Mutating a minibinder against ribosomal RNA large subunit methyltransferase H

The target was ribosomal RNA large subunit methyltransferase H from Oligoflexales.

Target sequence: MKIQIVKVGKPADKTYLQLAKKYETRLKSFCKLDSRILKAQDGVEKSTRDLLAKLDIDPTTLRPDPGHVIYTLDERGRNFSSPDLAKTLRTSIDDGRVKTVSFVIGGPYGVPEELKKASQHVWSLSNAVFPSDMAWVMVWEQVYRASTIIRGTSYHHA

Starting binder: MSESELEKMLIENFGLGLQQMGSILKNFKGPKDAKKALLKILDSKLKYLKEFKKQNPDFDLDIEFKRELYKARVKEVYKEIKKEEKKQ

Every structure and binding outcome described here was predicted by computer rather than measured.

Round 1. Once p.Glu7Arg + p.Phe65Met + p.Glu68Asp was made, the binder was predicted to grip far more loosely than the starting design. No reliable pose emerged. Originally, binder Glu7 hydrogen-bonded to target Ser82 and formed a salt bridge with Arg145, so arginine there risked repulsion. Binder Phe65 had rested against target Tyr23, Val137, Met138 and Glu141, and binder Glu68 against target Leu19. The blame could not be divided, and the start remained our working design.

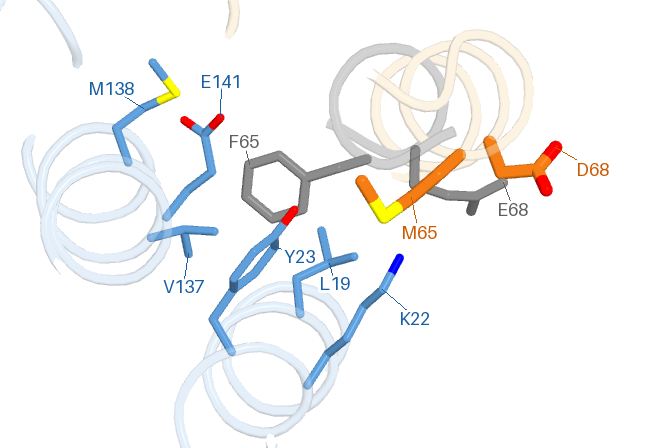
Binder p.Phe65Met + p.Glu68Asp overlaid on the earlier pose near target Leu19, Tyr23 and Met138, with old side chains gray, new ones orange and target residues blue. Only one of the repeated predictions is pictured each time, with dashes for its possible hydrogen bonds; some don't hold up in repeat predictions, and the text doesn't count them.

Round 2. Compared with the working design, the binder carrying p.Ile11Leu + p.Glu12Asp + p.Ala72Val showed a predicted gain in affinity. In the first helix, Ile11 had leaned on target Ser126 and Phe130, whereas leucine brushed a wider patch. Binder Asp12 hydrogen-bonded to the backbone of target Asn127, a residue the glutamate had also engaged. In the third helix, Val72 kept alanine's contacts with target Thr15 and Tyr16 and added Asp13, although binder Lys79 lost its salt bridge there. A snugger fit perhaps helped, but no mutation was tested alone. All three were carried forward.

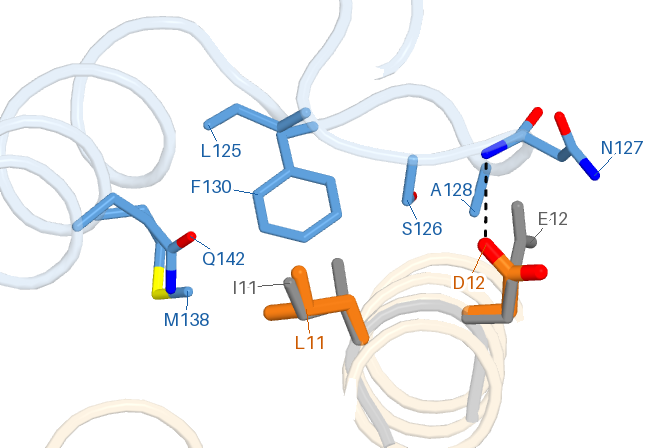
Binder p.Ile11Leu + p.Glu12Asp beside target Ser126, Asn127 and Phe130.

Round 3. With p.Leu11Ile + p.Gln19Glu + p.Phe65Leu, the binder was expected to bind far less strongly. It had no dependable pose, so there were no new contacts to inspect. The set restored the original isoleucine, put a charge where binder Gln19 had touched target Ala128, and removed the aromatic ring at binder position 65. Any of these might have contributed, and none was kept.

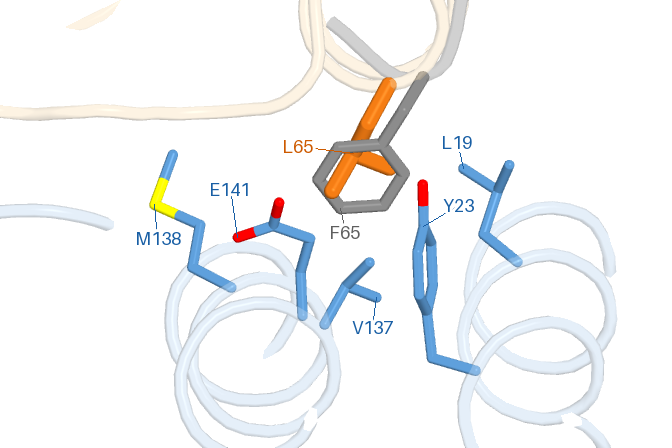
Binder p.Phe65Leu with target Leu19, Tyr23, Val137, Met138 and Glu141.

Round 4. Basically, p.Phe65Val + p.Glu68Leu + p.Arg73Lys pushed predicted binding sharply downward. Again the placement was uncertain. All three sites lay on the third helix, where Glu68 had touched target Leu19 and Arg73 had lain against target Met134. Valine was probably too short to cover the largely greasy patch under binder Phe65, though its effect was not isolated. The working design stood.

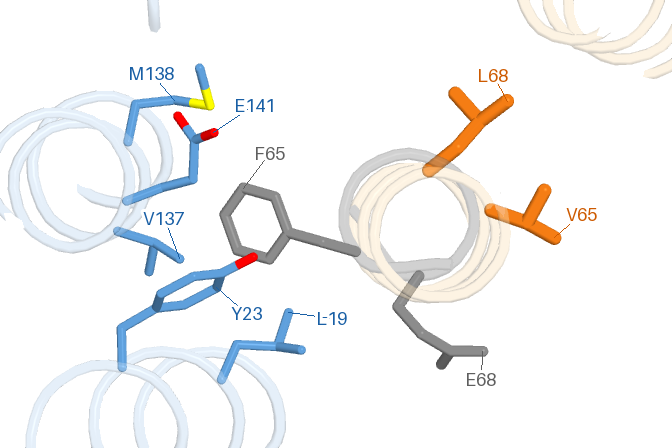
Binder p.Phe65Val + p.Glu68Leu overlaid on the earlier pose near target Leu19, Tyr23 and Val137.

Round 5. Once p.Leu16Glu + p.Lys86Ala was made, the modelled binder gripped more tightly than the working design. Binder position 16 only grazed target Ala128 before and after, and position 86, near the end of the third helix, had no lasting target contact. The contacts did not explain the gain. Both mutations joined the working design.

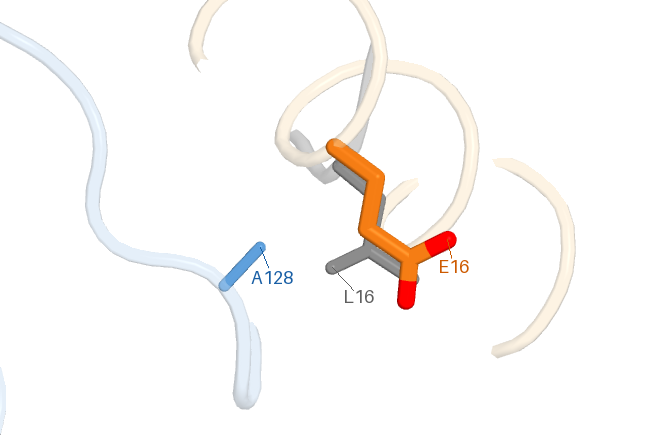
Binder p.Leu16Glu beside target Ala128.

Round 6. Against the working design, the binder carrying p.Phe65Leu showed a loss of predicted affinity. Here the ring was tested alone. Leucine still reached target Leu19, Tyr23 and Glu141, but gave up Val137 and Met138. Being hydrophobic was apparently not enough, and the patch seemed to need the breadth of a ring. Phenylalanine stayed.

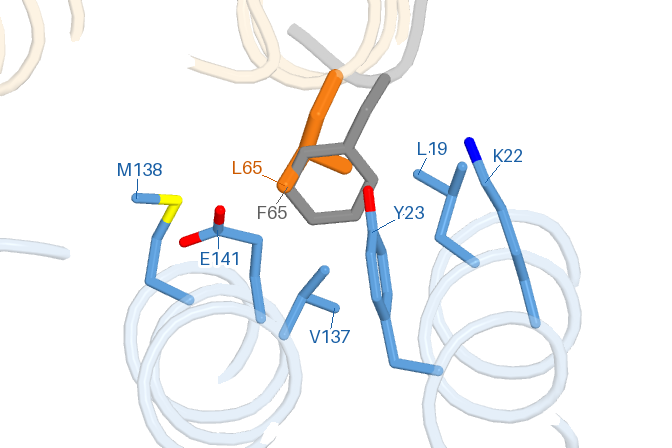
Binder p.Phe65Leu among target Leu19, Tyr23, Val137 and Met138.

Round 7. With p.Glu7Asp + p.Ile63Val + p.Phe65Leu, the binder was predicted to bind much less strongly. The pose shifted. The shorter binder Asp7 lost glutamate's hydrogen bonds to target Ser82, and Leu65 missed target Met138. Binder position 63 made no stable contact either way. Binder Asp60 and Asp62, in a loop, also lost hydrogen bonds to target Arg145 and Tyr23, respectively. The drop exceeded that of p.Phe65Leu alone, plausibly because a second anchor had gone. We kept none of these.

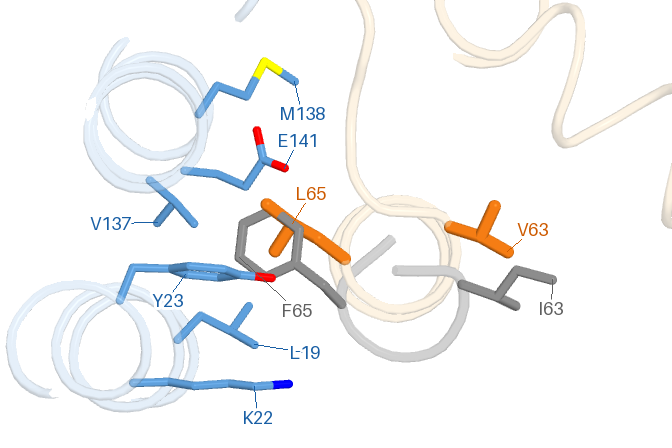
Binder p.Phe65Leu + p.Ile63Val with target Leu19, Tyr23, Val137 and Met138.

Round 8. Basically, p.Ser4Ala moved predicted binding almost nowhere. Near the start of the first helix, serine had skimmed target Ser81 and Pro83, and alanine skimmed only Ser81. So light a contact presumably left little to lose. The working design was unchanged.

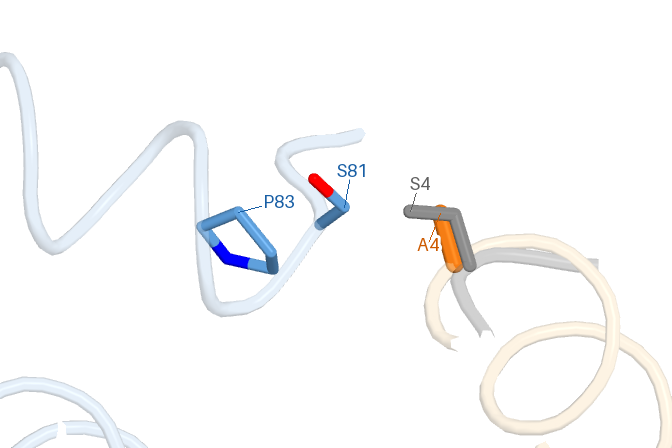
Binder p.Ser4Ala beside target Ser81 and Pro83.

Round 9. Once p.Val74Ile was made, the binder was expected to grip about as tightly as the working design. Neither side chain at this third-helix site engaged the target consistently. Elsewhere, binder Ser4 gained a hydrogen bond to target Ser81 and binder Asp60 touched target His156, without evident benefit. Valine stayed.

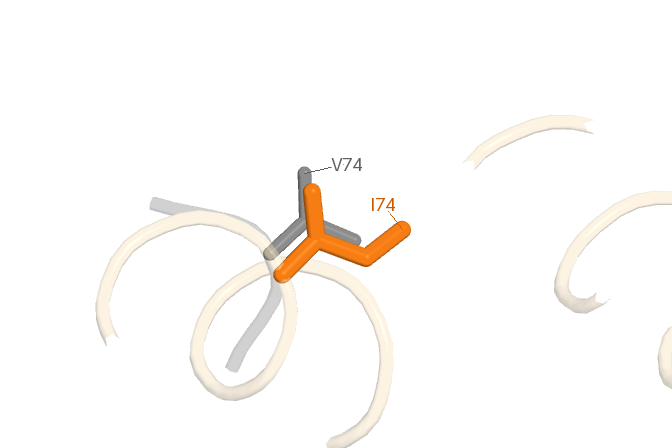
Binder p.Val74Ile, with no target residue close enough to draw.

Round 10. Relative to the working design, the binder carrying p.Leu11Tyr showed a predicted loss of affinity. Yet where leucine made only glancing contacts, tyrosine pressed against target Leu125, Ser126, Met138 and Gln142, and hydrogen-bonded to Glu141 and Gln142. Meanwhile, binder Leu69 lost target Val137. The bulky ring may have disturbed the seating of the third helix, a reminder that extra contacts need not mean a better design. Leucine was retained.

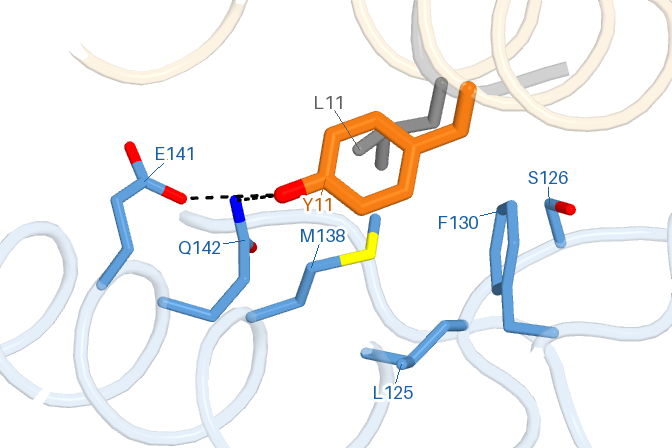
Binder p.Leu11Tyr among target Leu125, Ser126, Met138, Glu141 and Gln142.

Round 11. With p.Glu76Lys, the binder was predicted to bind about as strongly. Binder Glu76 had hydrogen-bonded to target Tyr16, but sat near the like charge of target Asp133. Lysine held no persistent contact, so the lost bond and the relieved repulsion may have cancelled. Other contacts were reshuffled, with binder Ser4 again bonding to target Ser81. The mutation was not adopted.

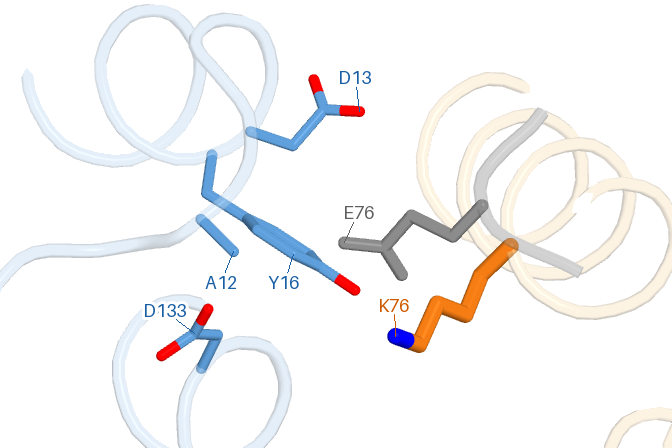
Binder p.Glu76Lys near target Asp13, Tyr16 and Asp133.

Round 12. Basically, p.Lys66Tyr pushed predicted binding upward. Next door to binder Phe65, lysine had hardly reached target Met138, whereas tyrosine settled against it. Aromatic rings pair well with methionine, which likely explained the gain. The bond from binder Ser4 to target Ser81 appeared too, but had brought no clear benefit in rounds 9 and 11. Tyr66 entered the working design.

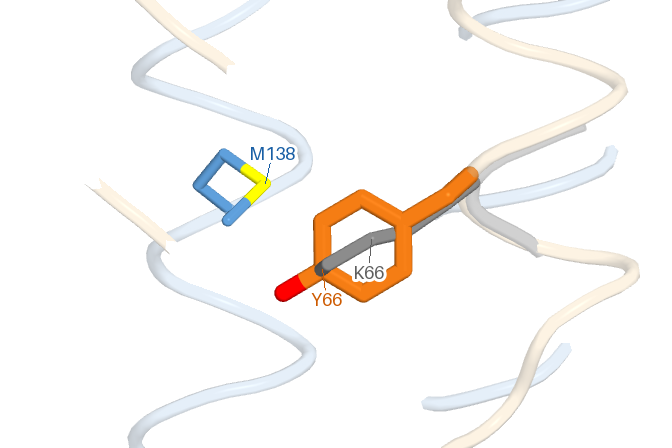
Binder p.Lys66Tyr beside target Met138.

Round 13. Once p.Ser4Asp + p.Phe65Leu + p.Arg73Gln was made, the modelled grip was far looser than the working design's. The binder moved. Its Asp4 left target Ser81 for a salt bridge with Arg26, its Leu65 went to target Thr15, Gln18 and Lys22, and its Gln73 met target Tyr16 instead of Met134. Binder Glu7 lost bonds to the target's Ser82 backbone and Gln142. The new salt bridge apparently could not make up for the abandoned contacts, and the set was dropped.

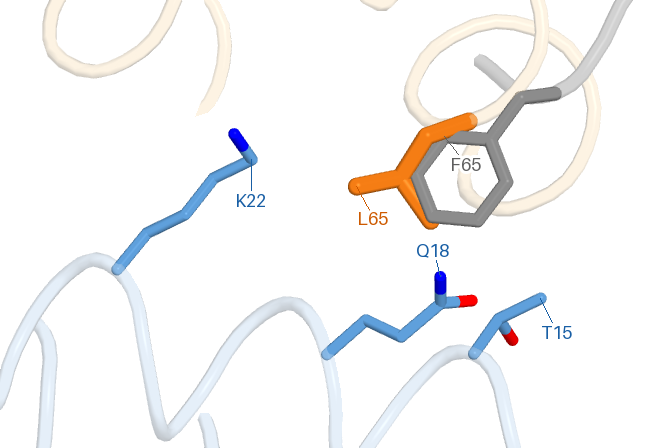
Binder p.Phe65Leu near target Thr15, Gln18 and Lys22, with the old binder overlaid on the new pose.

Round 14. Compared with the working design, the binder carrying p.Lys45Leu + p.Glu68Gln showed essentially no change in predicted affinity. Position 45, in the second helix, made no regular target contact. Binder Gln68 lay on target Leu19 as glutamate had, suggesting that this contact did not need a charge. Binder Leu18 lost target Phe130 at no apparent cost. Neither mutation was carried forward.

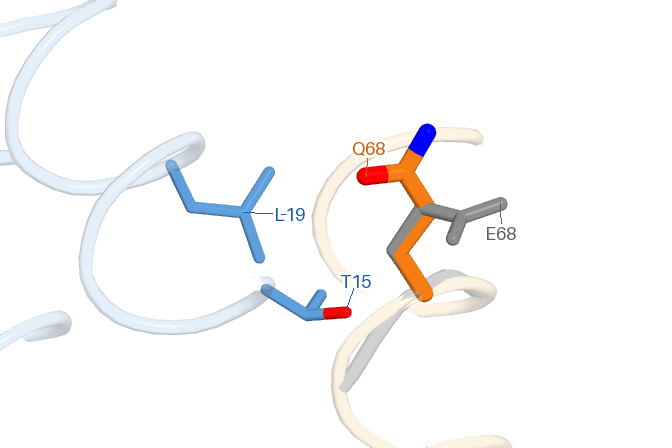
Binder p.Glu68Gln near target Thr15 and Leu19.

Round 15. With p.Tyr66Ile, the binder was expected to bind less strongly. Isoleucine failed to hold target Met138, and binder Ser4 lost its bond to target Ser81. Since lysine had also done worse than tyrosine, the site seemed to reward a ring's reach and flat face. Tyrosine stayed.

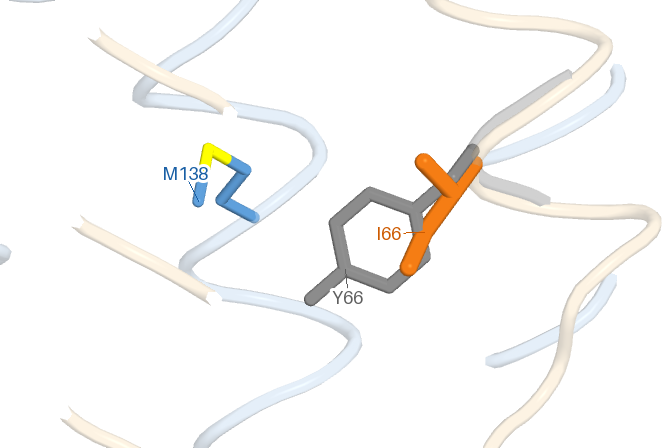
Binder p.Tyr66Ile beside target Met138.

Round 16. Basically, p.Glu7His + p.Phe14Leu + p.Glu76Thr pushed predicted binding downward. Binder His7 kept a hydrogen bond to target Gln142, but lost Ser82 and the Arg145 salt bridge. Binder Leu14 merely grazed target Phe130, where phenylalanine had covered both it and Met138. Binder Thr76 traded target Tyr16 for Asp13. Position 76 had already tolerated lysine, so the first two mutations were likelier causes. All were discarded.

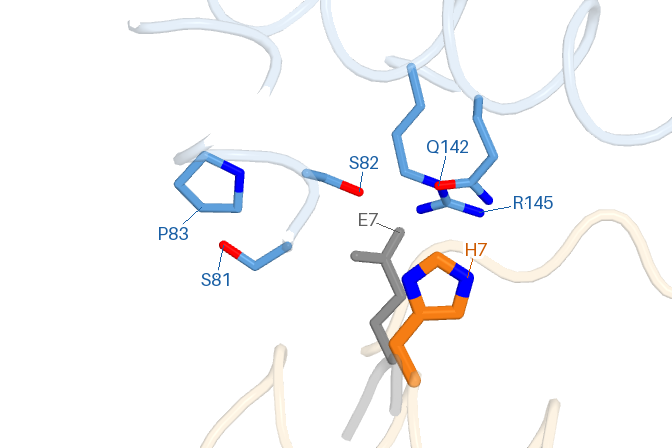
Binder p.Glu7His near target Ser82, Gln142 and Arg145.

Round 17. Once p.Asp12Asn + p.Asp60Trp was made, the binder was predicted to grip more loosely than the working design. Binder Asn12 preserved the bond to the backbone of target Asn127. In the loop, binder Trp60 kept its backbone bond to target Arg145 but leaned on His156 instead of Tyr155. Binder Phe65 and Tyr66 both lost target Met138, which may have outweighed a new salt bridge from binder Asp62 to target Arg26. The pair was not kept.

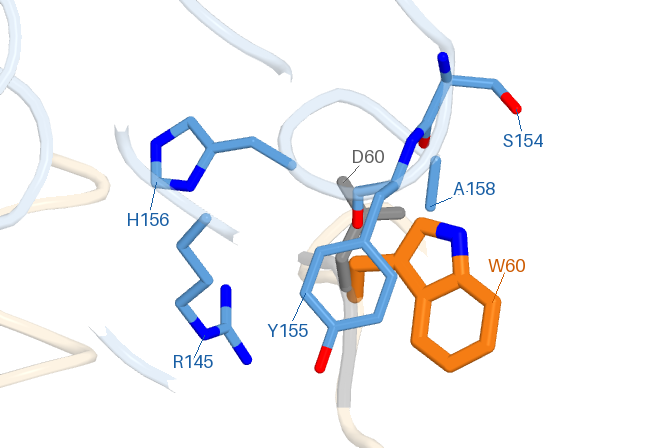
Binder p.Asp60Trp near target Arg145, Tyr155 and His156.

The best design was therefore the one from round 12, carrying p.Ile11Leu + p.Glu12Asp + p.Leu16Glu + p.Lys66Tyr + p.Ala72Val + p.Lys86Ala. It was predicted to bind far better than the start, with a confidently modelled interface.

Final binder: MSESELEKMLLDNFGEGLQQMGSILKNFKGPKDAKKALLKILDSKLKYLKEFKKQNPDFDLDIEFYRELYKVRVKEVYKEIKKEEAKQ

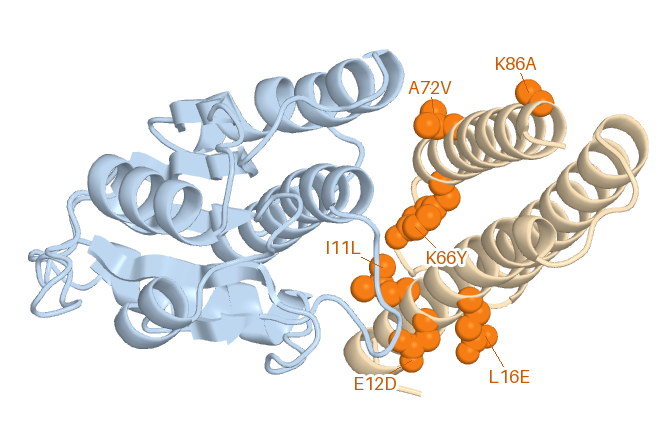
The final complex, with the target pale blue, the binder pale orange and side chains that differ from the start as orange spheres.

So what did this target want? Above all, the predictions favored aromatic rings at binder positions 65 and 66: phenylalanine spanning target Leu19, Tyr23, Val137, Met138 and Glu141, and tyrosine against Met138. Around them, binder Phe14, Leu18, Leu69 and Val72 gave hydrophobic cover to target Tyr16, Phe130 and Met134. The favored polar anchor was binder Glu7, long and acidic enough to reach target Ser82, Gln142 and Arg145, although it was only ever replaced alongside other mutations. Binder Asp12, Asp60 and Asp62 supplied further hydrogen bonds, while positions 4, 68, 74 and 76 each tolerated a substitution. The predictions argued against aliphatic side chains at 65 or 66, against bulky tyrosine at 11, and against buying new peripheral contacts at the expense of the packing around target Met138.